The target, peptide deformylase from an unclassified Candidatus Omnitrophota bacterium: MSSLSIRTFPDPILRKVCTPVRRIDRSTKAFIDRLIETLYRQPGGIGIAAPQVGVCKRIAIVDLSSKEPSAQRLVLINPVILKGEGHRLFREGCMSLSDYTANVHRHEKVHVKWLGLDKQNHELSANGIEAICIQHEIDHLNGILFVDRVASLKTDVFRRRRYL

The starting design, a 71-residue minibinder: RYVRQPFNPEFMPLYIDVFVARTIRKNGGKPLSAKALKKVVKAALKQYNKDAEEAAQEEEEEVEDEDVLEF

Predicted structure:
Amino acid sequence: MSSLSIRTFPDPILRKVCTPVRRIDRSTKAFIDRLIETLYRQPGGIGIAAPQVGVCKRIAIVDLSSKEPSAQRLVLINPVILKGEGHRLFREGCMSLSDYTANVHRHEKVHVKWLGLDKQNHELSANGIEAICIQHEIDHLNGILFVDRVASLKTDVFRRRRYL
Amino acid sequence: RYVRQPFNPEFMPLYIDVFVARTIRKNGGKPLSAKALKKVVKAALKQYNKDAEEAAQEEEEEVEDEDVLEF
């Protein structure tokens, strides 16, 4: 079926705190399938959160397979970061703020728990790109955008445009 | 392939949005009163004007944007 439309800054949905998923029913599973398809249609995209497609629920997808073919897709329902370790700057862009990139402060490692599609609790200790993506997508669920996590809007946020 | 630009005058709405969002987060996620919101917007504009004035005295440079993680 068709992919979902991306919501872009300054759409107020990007600043809402999303509500938990209460039941994993057929409609939730159908939405998640569409969210995954929407992610796969974005060149180079490795994560997407439900509010970016206009749905204020605590659902996100992390799938690094476009960069690391052996990576497993994470379907994160009601995710919670339990612990963050280390600190590093990463250069980030976001389909919801496509005119910007920024140097963003992130934890290098995170321990996360979530509800899986199998209705079981899952936990993972993530590092590298996976940890960054998890943090970025969970931030969306809390109304936090990557530009919120820069040291200086003047020096660490950049306007970008495509150059051919 | 993308080119990045340093500071841009179009950043004013971004400054306001970011300052408001950060303040709401510091306020436990609770909405700001009209008075508090006005104060935060004023602070955002003050910082924006300072940064814009400083950037106007610097040469703008377009640089290839590399190693960007796309979300």
């Amino acid at each position: 079926m068709s992919s979902l439309s991306i919501r872009t800054f300054p759409d107020p949905i990007l600043r809402k705190v999303c509500t938990p998923v209460r039941r994993i029913d057929r409609s939730t599973k159908a939405f998640i399938d569409r969210l995954i398809e929407t992610l796969y249609r974005q060149p180079g995209g490795i994560g997407i959160a439900a509010p970016q497609v206009g749905v204020c629920k605590r659902i996100a997808i992390v799938d690094l397979s476009s960069k690391e073919p052996s990576a497993q897709r994470l379907v994160l329902i009601n995710p919670v970061i339990l612990k963050g370790e280390g600190h590093r700057l990463f250069r980030e862009g976001c389909m919801s703020l496509s005119d910007y990139t920024a140097n963003v402060h992130r934890h290098e490692k995170v321990h996360v728990k979530w509800l899986g599609l199998d209705k079981q609790n899952h936990e993972l200790s993530a590092n590298g790109i996976e940890a960054i993506c998890i943090q970025h997508e969970i931030d969306h669920l809390n109304g936090i955008l990557f530009v919120d996590r820069v040291a200086s809007l003047k020096t660490d946020v950049f306007r970008r445009r495509r150059y051919l | 392939r993308y080119v990045r630009q340093p500071f841009n005058p179009e950043f004013m709405p971004l400054y306001i949005d970011v300052f408001v969002a950060r303040t709401i987060r510091k306020n436990g996620g609770k909405p700001l009163s009209a008075k508090a919101l006005k104060k935060v917007v004023k602070a955002a504009l003050k910082q924006y004007n300072k940064d814009a004035e400083e950037a106007a005295q610097e040469e703008e440079e377009e640089v290839e944007d590399e190693d960007v993680l796309e979300f």

The binder began with three areas of contact. Its N-terminal strand ran along target residues Phe158 to Tyr163. Its first helix lay across target Phe9, Arg15, Tyr100, Val147 and Leu153, while its second reached target Lys154. Its C-terminal tail entered a pocket lined by target Ile46, Gly93, Cys133 and His136.

All structures and binding effects described here came from a structure prediction model, not from laboratory measurements. Each trial edited the parent, meaning the best design so far, and was compared with it.

## Trial 1: F11D and E54I

F11D and E54I left predicted binding about the same. In the first helix, Phe11 had rested against target Tyr100, Val157, Phe158 and Arg159. Aspartate instead hydrogen-bonded to Tyr100 and formed a salt bridge with Arg159, perhaps offsetting the lost packing. In the second helix, Ile54 replaced a salt bridge to target Lys154 with nonpolar contact. Neither edit was kept.

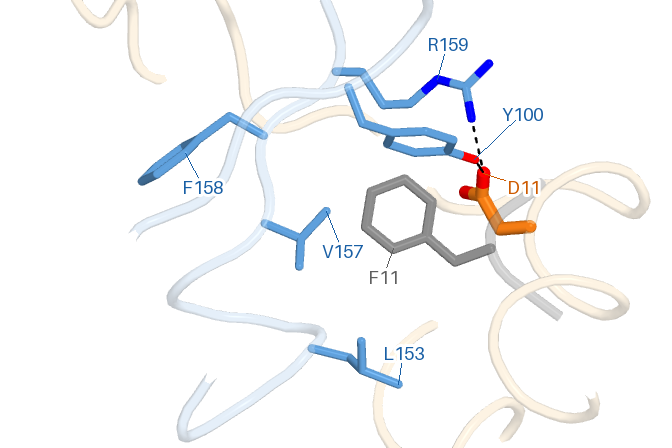
F11D with target Tyr100 and Arg159; close-ups show old side chains in gray, new ones in orange and target residues in blue. Each close-up shows one of several predicted models, with close polar atoms joined by dashes; only those that persist from model to model count as bonds in the text.

## Trial 2: A21P and E58Y

A21P with E58Y was predicted to impair binding and was discarded. Pro21 still touched target Arg15, but proline lacks a backbone hydrogen-bond donor and may have distorted the first helix: neighboring Arg22 lost its bonds to the target backbone. In the tail, Tyr58 gave up glutamate's salt bridge to target Lys154.

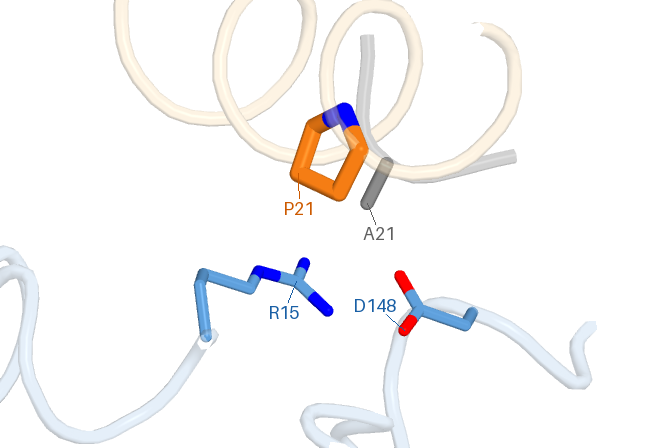
A21P beside target Arg15 and Asp148.

## Trial 3: Y2D, D17F, E62Q and V68E

With Y2D, D17F, E62Q and V68E, the modelled interface deteriorated sharply, and the parent stood. Asp2 paired with target Arg161, but the binder's strand lost tyrosine's packing and a backbone bond to target Arg159. Phe17 added contact with target Pro10 and Leu145 while sacrificing the salt bridge to Arg15. Glu68 stayed against target Arg91 and Thr101, and position 62 remained free. The disturbed strand and missing bridge are both plausible causes.

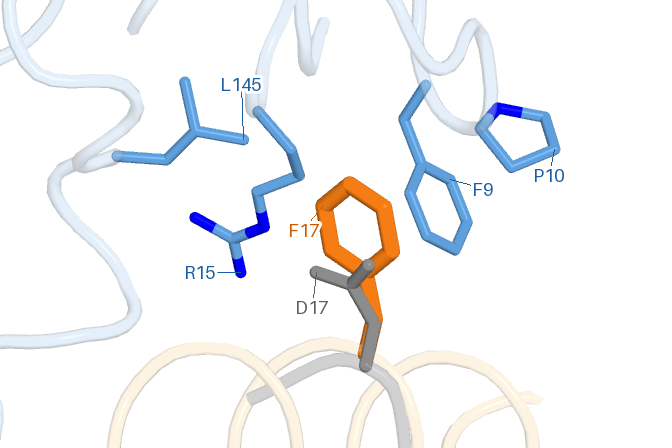
D17F among target Phe9, Pro10, Arg15 and Leu145.

## Trial 4: P9D and E10Y

P9D and E10Y, at the start of the first helix, made little difference to predicted binding and were dropped. Position 9 stayed off the target. Tyr10 only grazed target Tyr100, whereas glutamate had paired with target Arg159, so that salt bridge appeared dispensable.

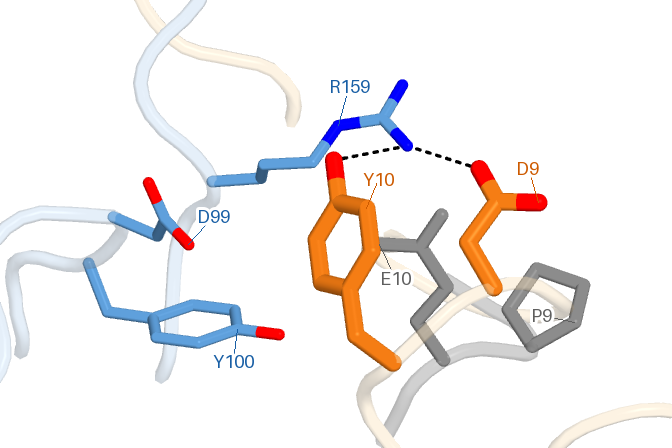
E10Y and P9D with target Asp99, Tyr100 and Arg159.

## Trial 5: R25Q and E54G

After R25Q and E54G, the design was about as likely to bind, by the model, so the parent remained. Gln25 removed a positive charge near target Arg149 and hydrogen-bonded to target Asp148. Meanwhile, positions 54 and 58 both lost their salt bridges to target Lys154. Gain and loss may have cancelled.

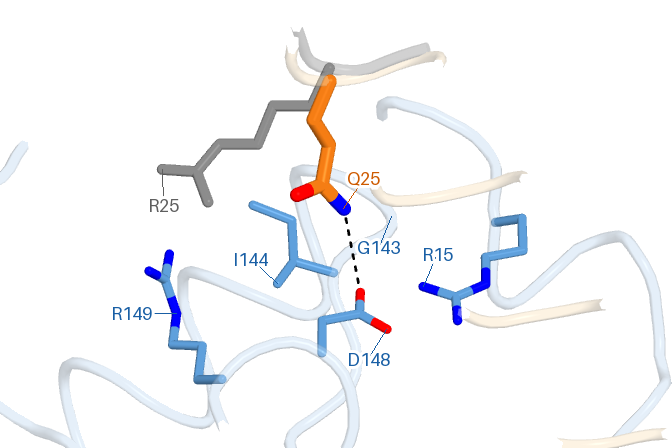
R25Q near target Ile144, Asp148 and Arg149.

## Trial 6: E61V, V68I, E70Q and F71M

The tail edits E61V, V68I, E70Q and F71M were predicted to improve binding. Gln70 surrendered a salt bridge to target Arg160 but gained hydrogen bonds to the backbone of target Gly44 and Cys94. Met71 retained most of phenylalanine's pocket contacts, and its backbone bonded to target Gln52. Ile68 and Asp65 now engaged target Arg160, while Val61 made no lasting contact. A neutral amide and a flexible hydrophobic chain may have fitted the pocket better, though no edit was isolated. All four passed into the new parent.

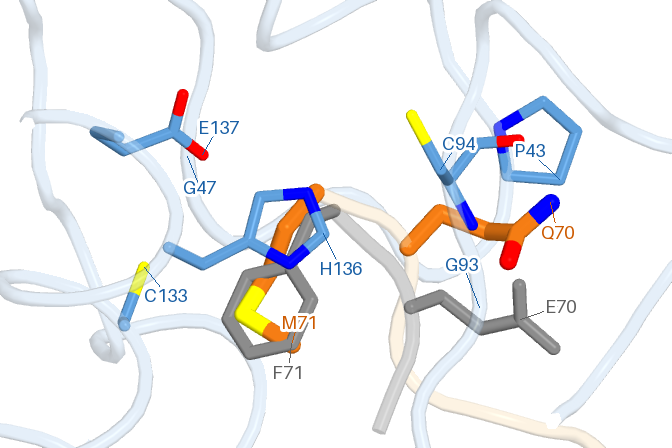
F71M and E70Q with target Gly93, Cys94, Cys133 and His136.

## Trial 7: F11A and Q70F

F11A and Q70F had no clear effect on predicted binding and were not retained. Ala11 no longer reached the target, suggesting that the ring mattered less than its broad contacts implied. Phe70 lay against target Gly44 and Gly93 and preserved the backbone bond to Ile46, but lost glutamine's other hydrogen bonds.

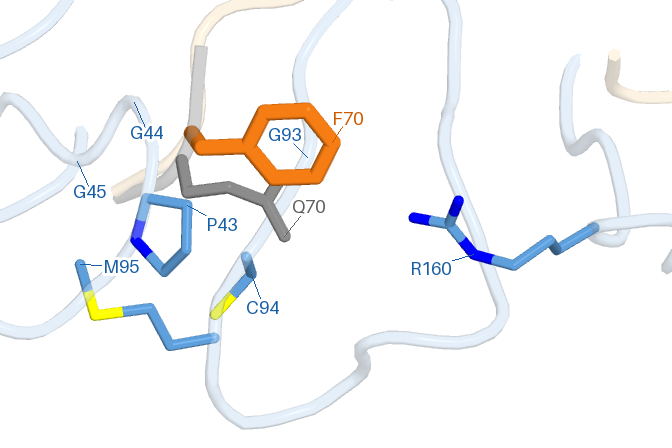
Q70F beside target Gly44, Gly93 and Cys94.

## Trial 8: F19Y, R22K, I68L and L69Q

With F19Y, R22K, I68L and L69Q, predicted binding held level, and the parent was unchanged. In the first helix, Tyr19 only brushed target Leu153, and Lys22 bonded to the backbone of target Asp148 but no longer Val150. In the tail, Leu68 kept contact with target Thr101, and Gln69 maintained the backbone bond to target Gly93, an interaction that many side chains can support.

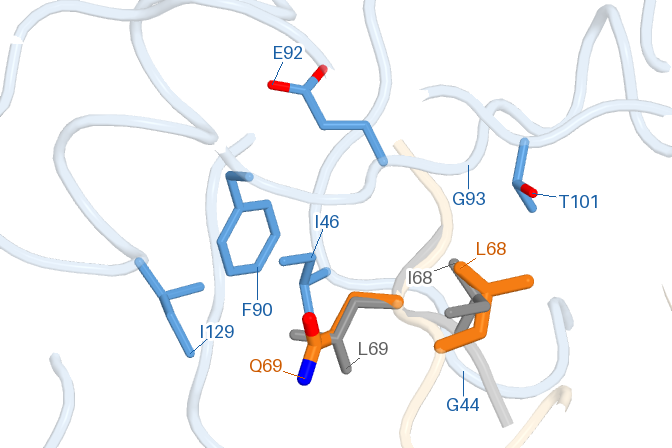
L69Q and I68L with target Ile46, Gly93 and Thr101.

## Trial 9: A21R and E62R

A21R and E62R made the design less likely to bind, by the model, and were rejected. Arg21 put a positive charge beside target Arg15, where alanine had been neutral. Arg62 lost the salt bridge that glutamate made to target Arg161 in this parent. Both edits probably suited these basic patches poorly.

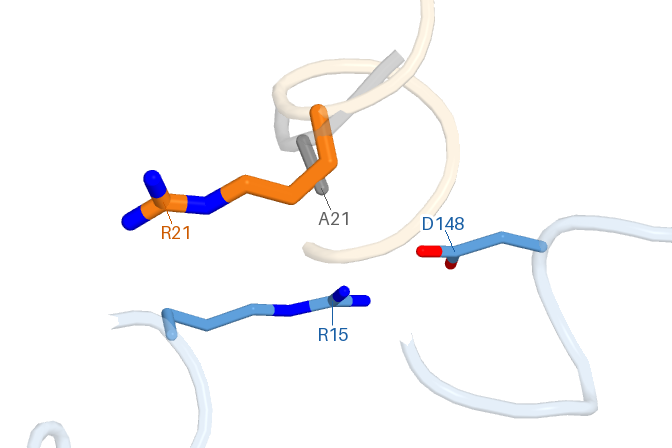
A21R next to target Arg15 and Asp148.

## Trial 10: I68D and M71V

Under I68D and M71V, the modelled interface deteriorated, even though Asp68 gained a salt bridge to target Arg160. Val71 still touched target Cys133 and His136 but lost Ile46 and Glu92, and the binder's Gln70 shed contacts too. Short, branched valine may have filled the pocket less well, or position 68 may have needed a nonpolar residue. Both edits were dropped.

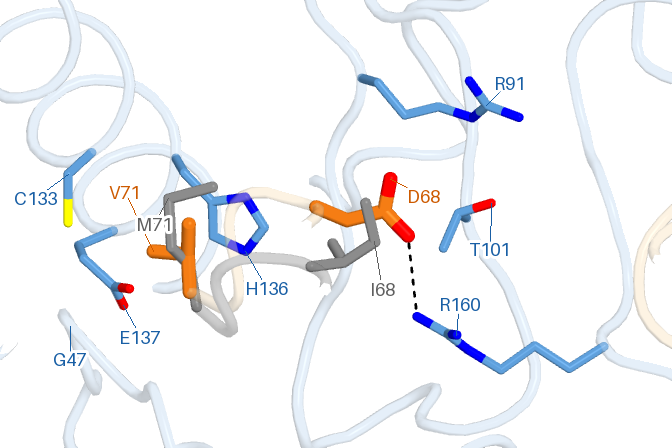
M71V and I68D with target Arg91, Cys133, His136 and Arg160.

## Trial 11: D17G, E54R, E58Q and D67S

Together, D17G, E54R, E58Q and D67S were predicted to impair binding, so none was kept. Gly17 lost both contact with target Phe9 and the salt bridge to Arg15. Positions 54 and 58 stopped pairing with target Lys154, which now faced a like charge in Arg54. Ser67 lost a faint contact with target Arg160. Removing so many acidic partners probably weakened charge complementarity.

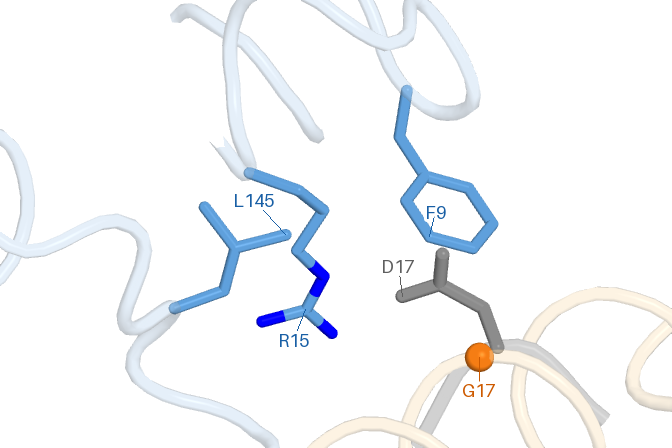
D17G with target Phe9, Arg15 and Leu145.

## Trial 12: F7L and E54F

F7L with E54F left the design less likely to bind, by the model, and the parent stayed. Loop residue Phe7 had leaned on target Lys154, which leucine no longer did. Phe54 touched that lysine, but the salt bridges from positions 54 and 58 vanished. Since losing those bridges was tolerated in trial 5, the missing ring at 7 or the added bulk at 54 seemed likelier causes.

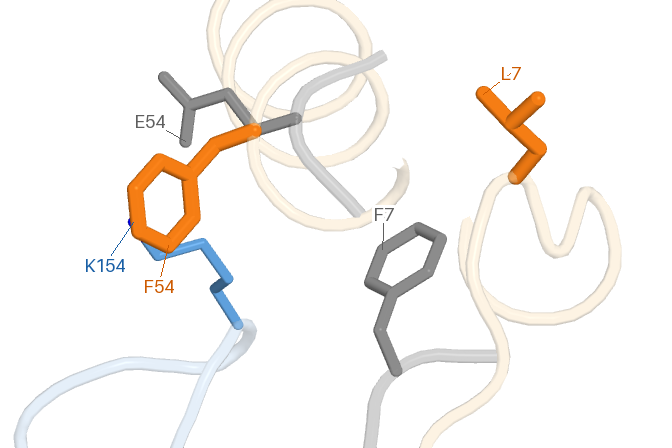
E54F and F7L around target Lys154.

## Trial 13: R4W and R22L

R4W and R22L produced no appreciable shift in predicted binding and were set aside. On the strand, Trp4 removed a like charge near target Arg91 and spread over target Asp99 to Thr101 and Phe158 to Arg160. Leu22 touched target Asp148 but could not donate arginine's hydrogen bonds, possibly offsetting the broader packing.

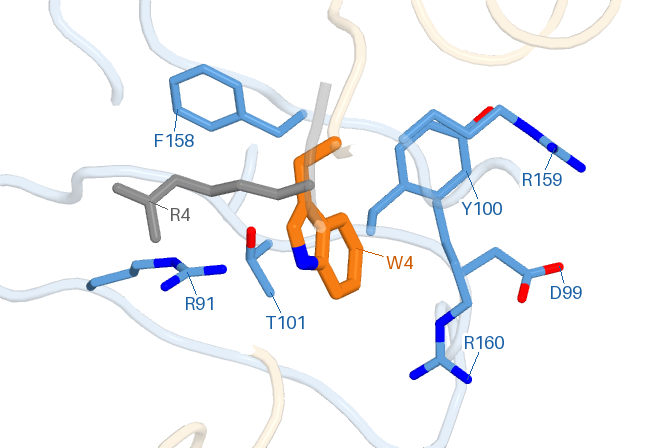
R4W among target Arg91, Tyr100, Phe158 and Arg160.

## Trial 14: R1Q, F11G, I68P and Q70L

With R1Q, F11G, I68P and Q70L, the modelled interface was about as favorable as before, and the parent was retained. Gln1 lost a backbone bond to target Tyr163, Gly11 scarcely reached target Tyr100, and Pro68 touched only target Thr101. Leu70 kept its backbone bonds and extended them to target Gly47, which may have compensated.

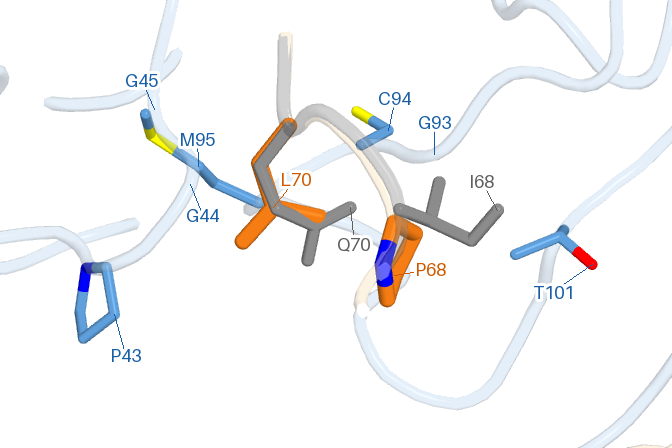
Q70L and I68P near target Gly44, Gly93, Met95 and Thr101.

## Trial 15: F11D and D51R

F11D combined with D51R was predicted to impair binding and was not carried forward. Asp11 again exchanged most of phenylalanine's packing for polar bonds to target Tyr100 and Arg159. In the second helix, Arg51 touched target Lys154, as aspartate had. Because F11D was tolerated in trial 1, suspicion fell on the positive charge near that lysine, although the parent and partner edit differed.

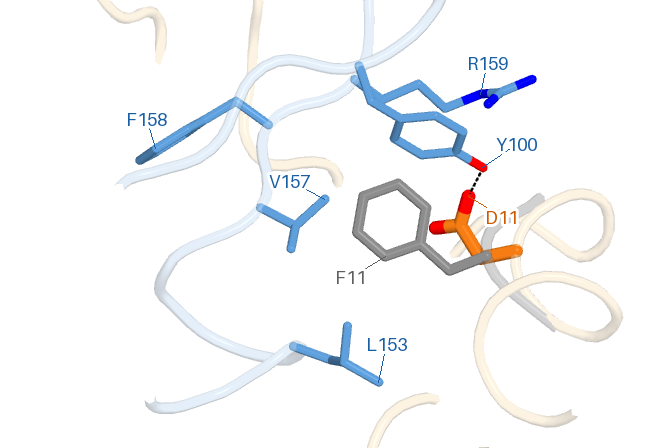
F11D beside target Tyr100, Val157 and Arg159.

## Trial 16: R1Q and N8D

With R1Q and N8D, the modelled interface improved, and both edits were kept. Loop residue Asn8 had simply touched target Arg159, whereas aspartate formed salt bridges with both Arg159 and Arg162. Gln1 bonded to the backbone of target Arg161 instead of Tyr163, and the binder's Gln5 gained a backbone bond to target Val157. Better charge matching and shifted strand pairing may both have helped, but neither edit was tried alone.

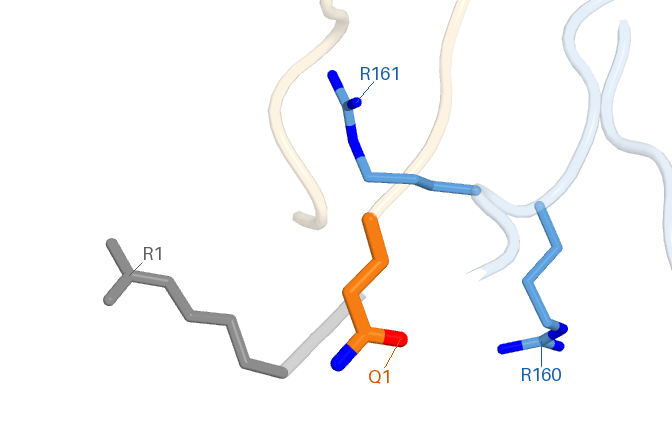
R1Q near target Arg160 and Arg161, with the old binder overlaid on the new pose.

## The resulting design

The best design came from trial 16 and carried R1Q, N8D, E61V, V68I, E70Q and F71M. By the model, it was far more likely to bind than the start, and its interface was predicted with confidence.

Its sequence: QYVRQPFDPEFMPLYIDVFVARTIRKNGGKPLSAKALKKVVKAALKQYNKDAEEAAQEEEVEVEDEDILQM

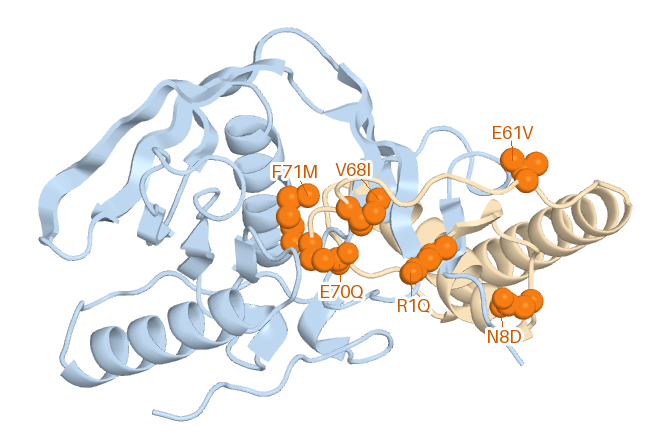
The whole final complex, with the target pale blue, the binder pale orange and side chains that differ from the start as orange spheres.

The predictions favored a tail held by backbone bonds to target Ile46 and Gly93, with a nonpolar residue at 68, an uncharged one at 70 and a long hydrophobic one at 71. They also favored backbone pairing along the N-terminal strand, with Asp8 facing the target's arginines. The binder's Leu14 and Val18 covered a hydrophobic patch around target Val147, though neither was varied, while position 11 accepted very different residues.

Around target Arg15 and Lys154, the predictions favored keeping acidic residues at binder positions 17, 51 and 58, a small alanine at 21 and an aromatic ring at 7. They disfavored new arginines beside the target's basic residues, proline at 21, acids at 68 and valine at 71. Because every trial combined edits, each of these preferences remains an inference.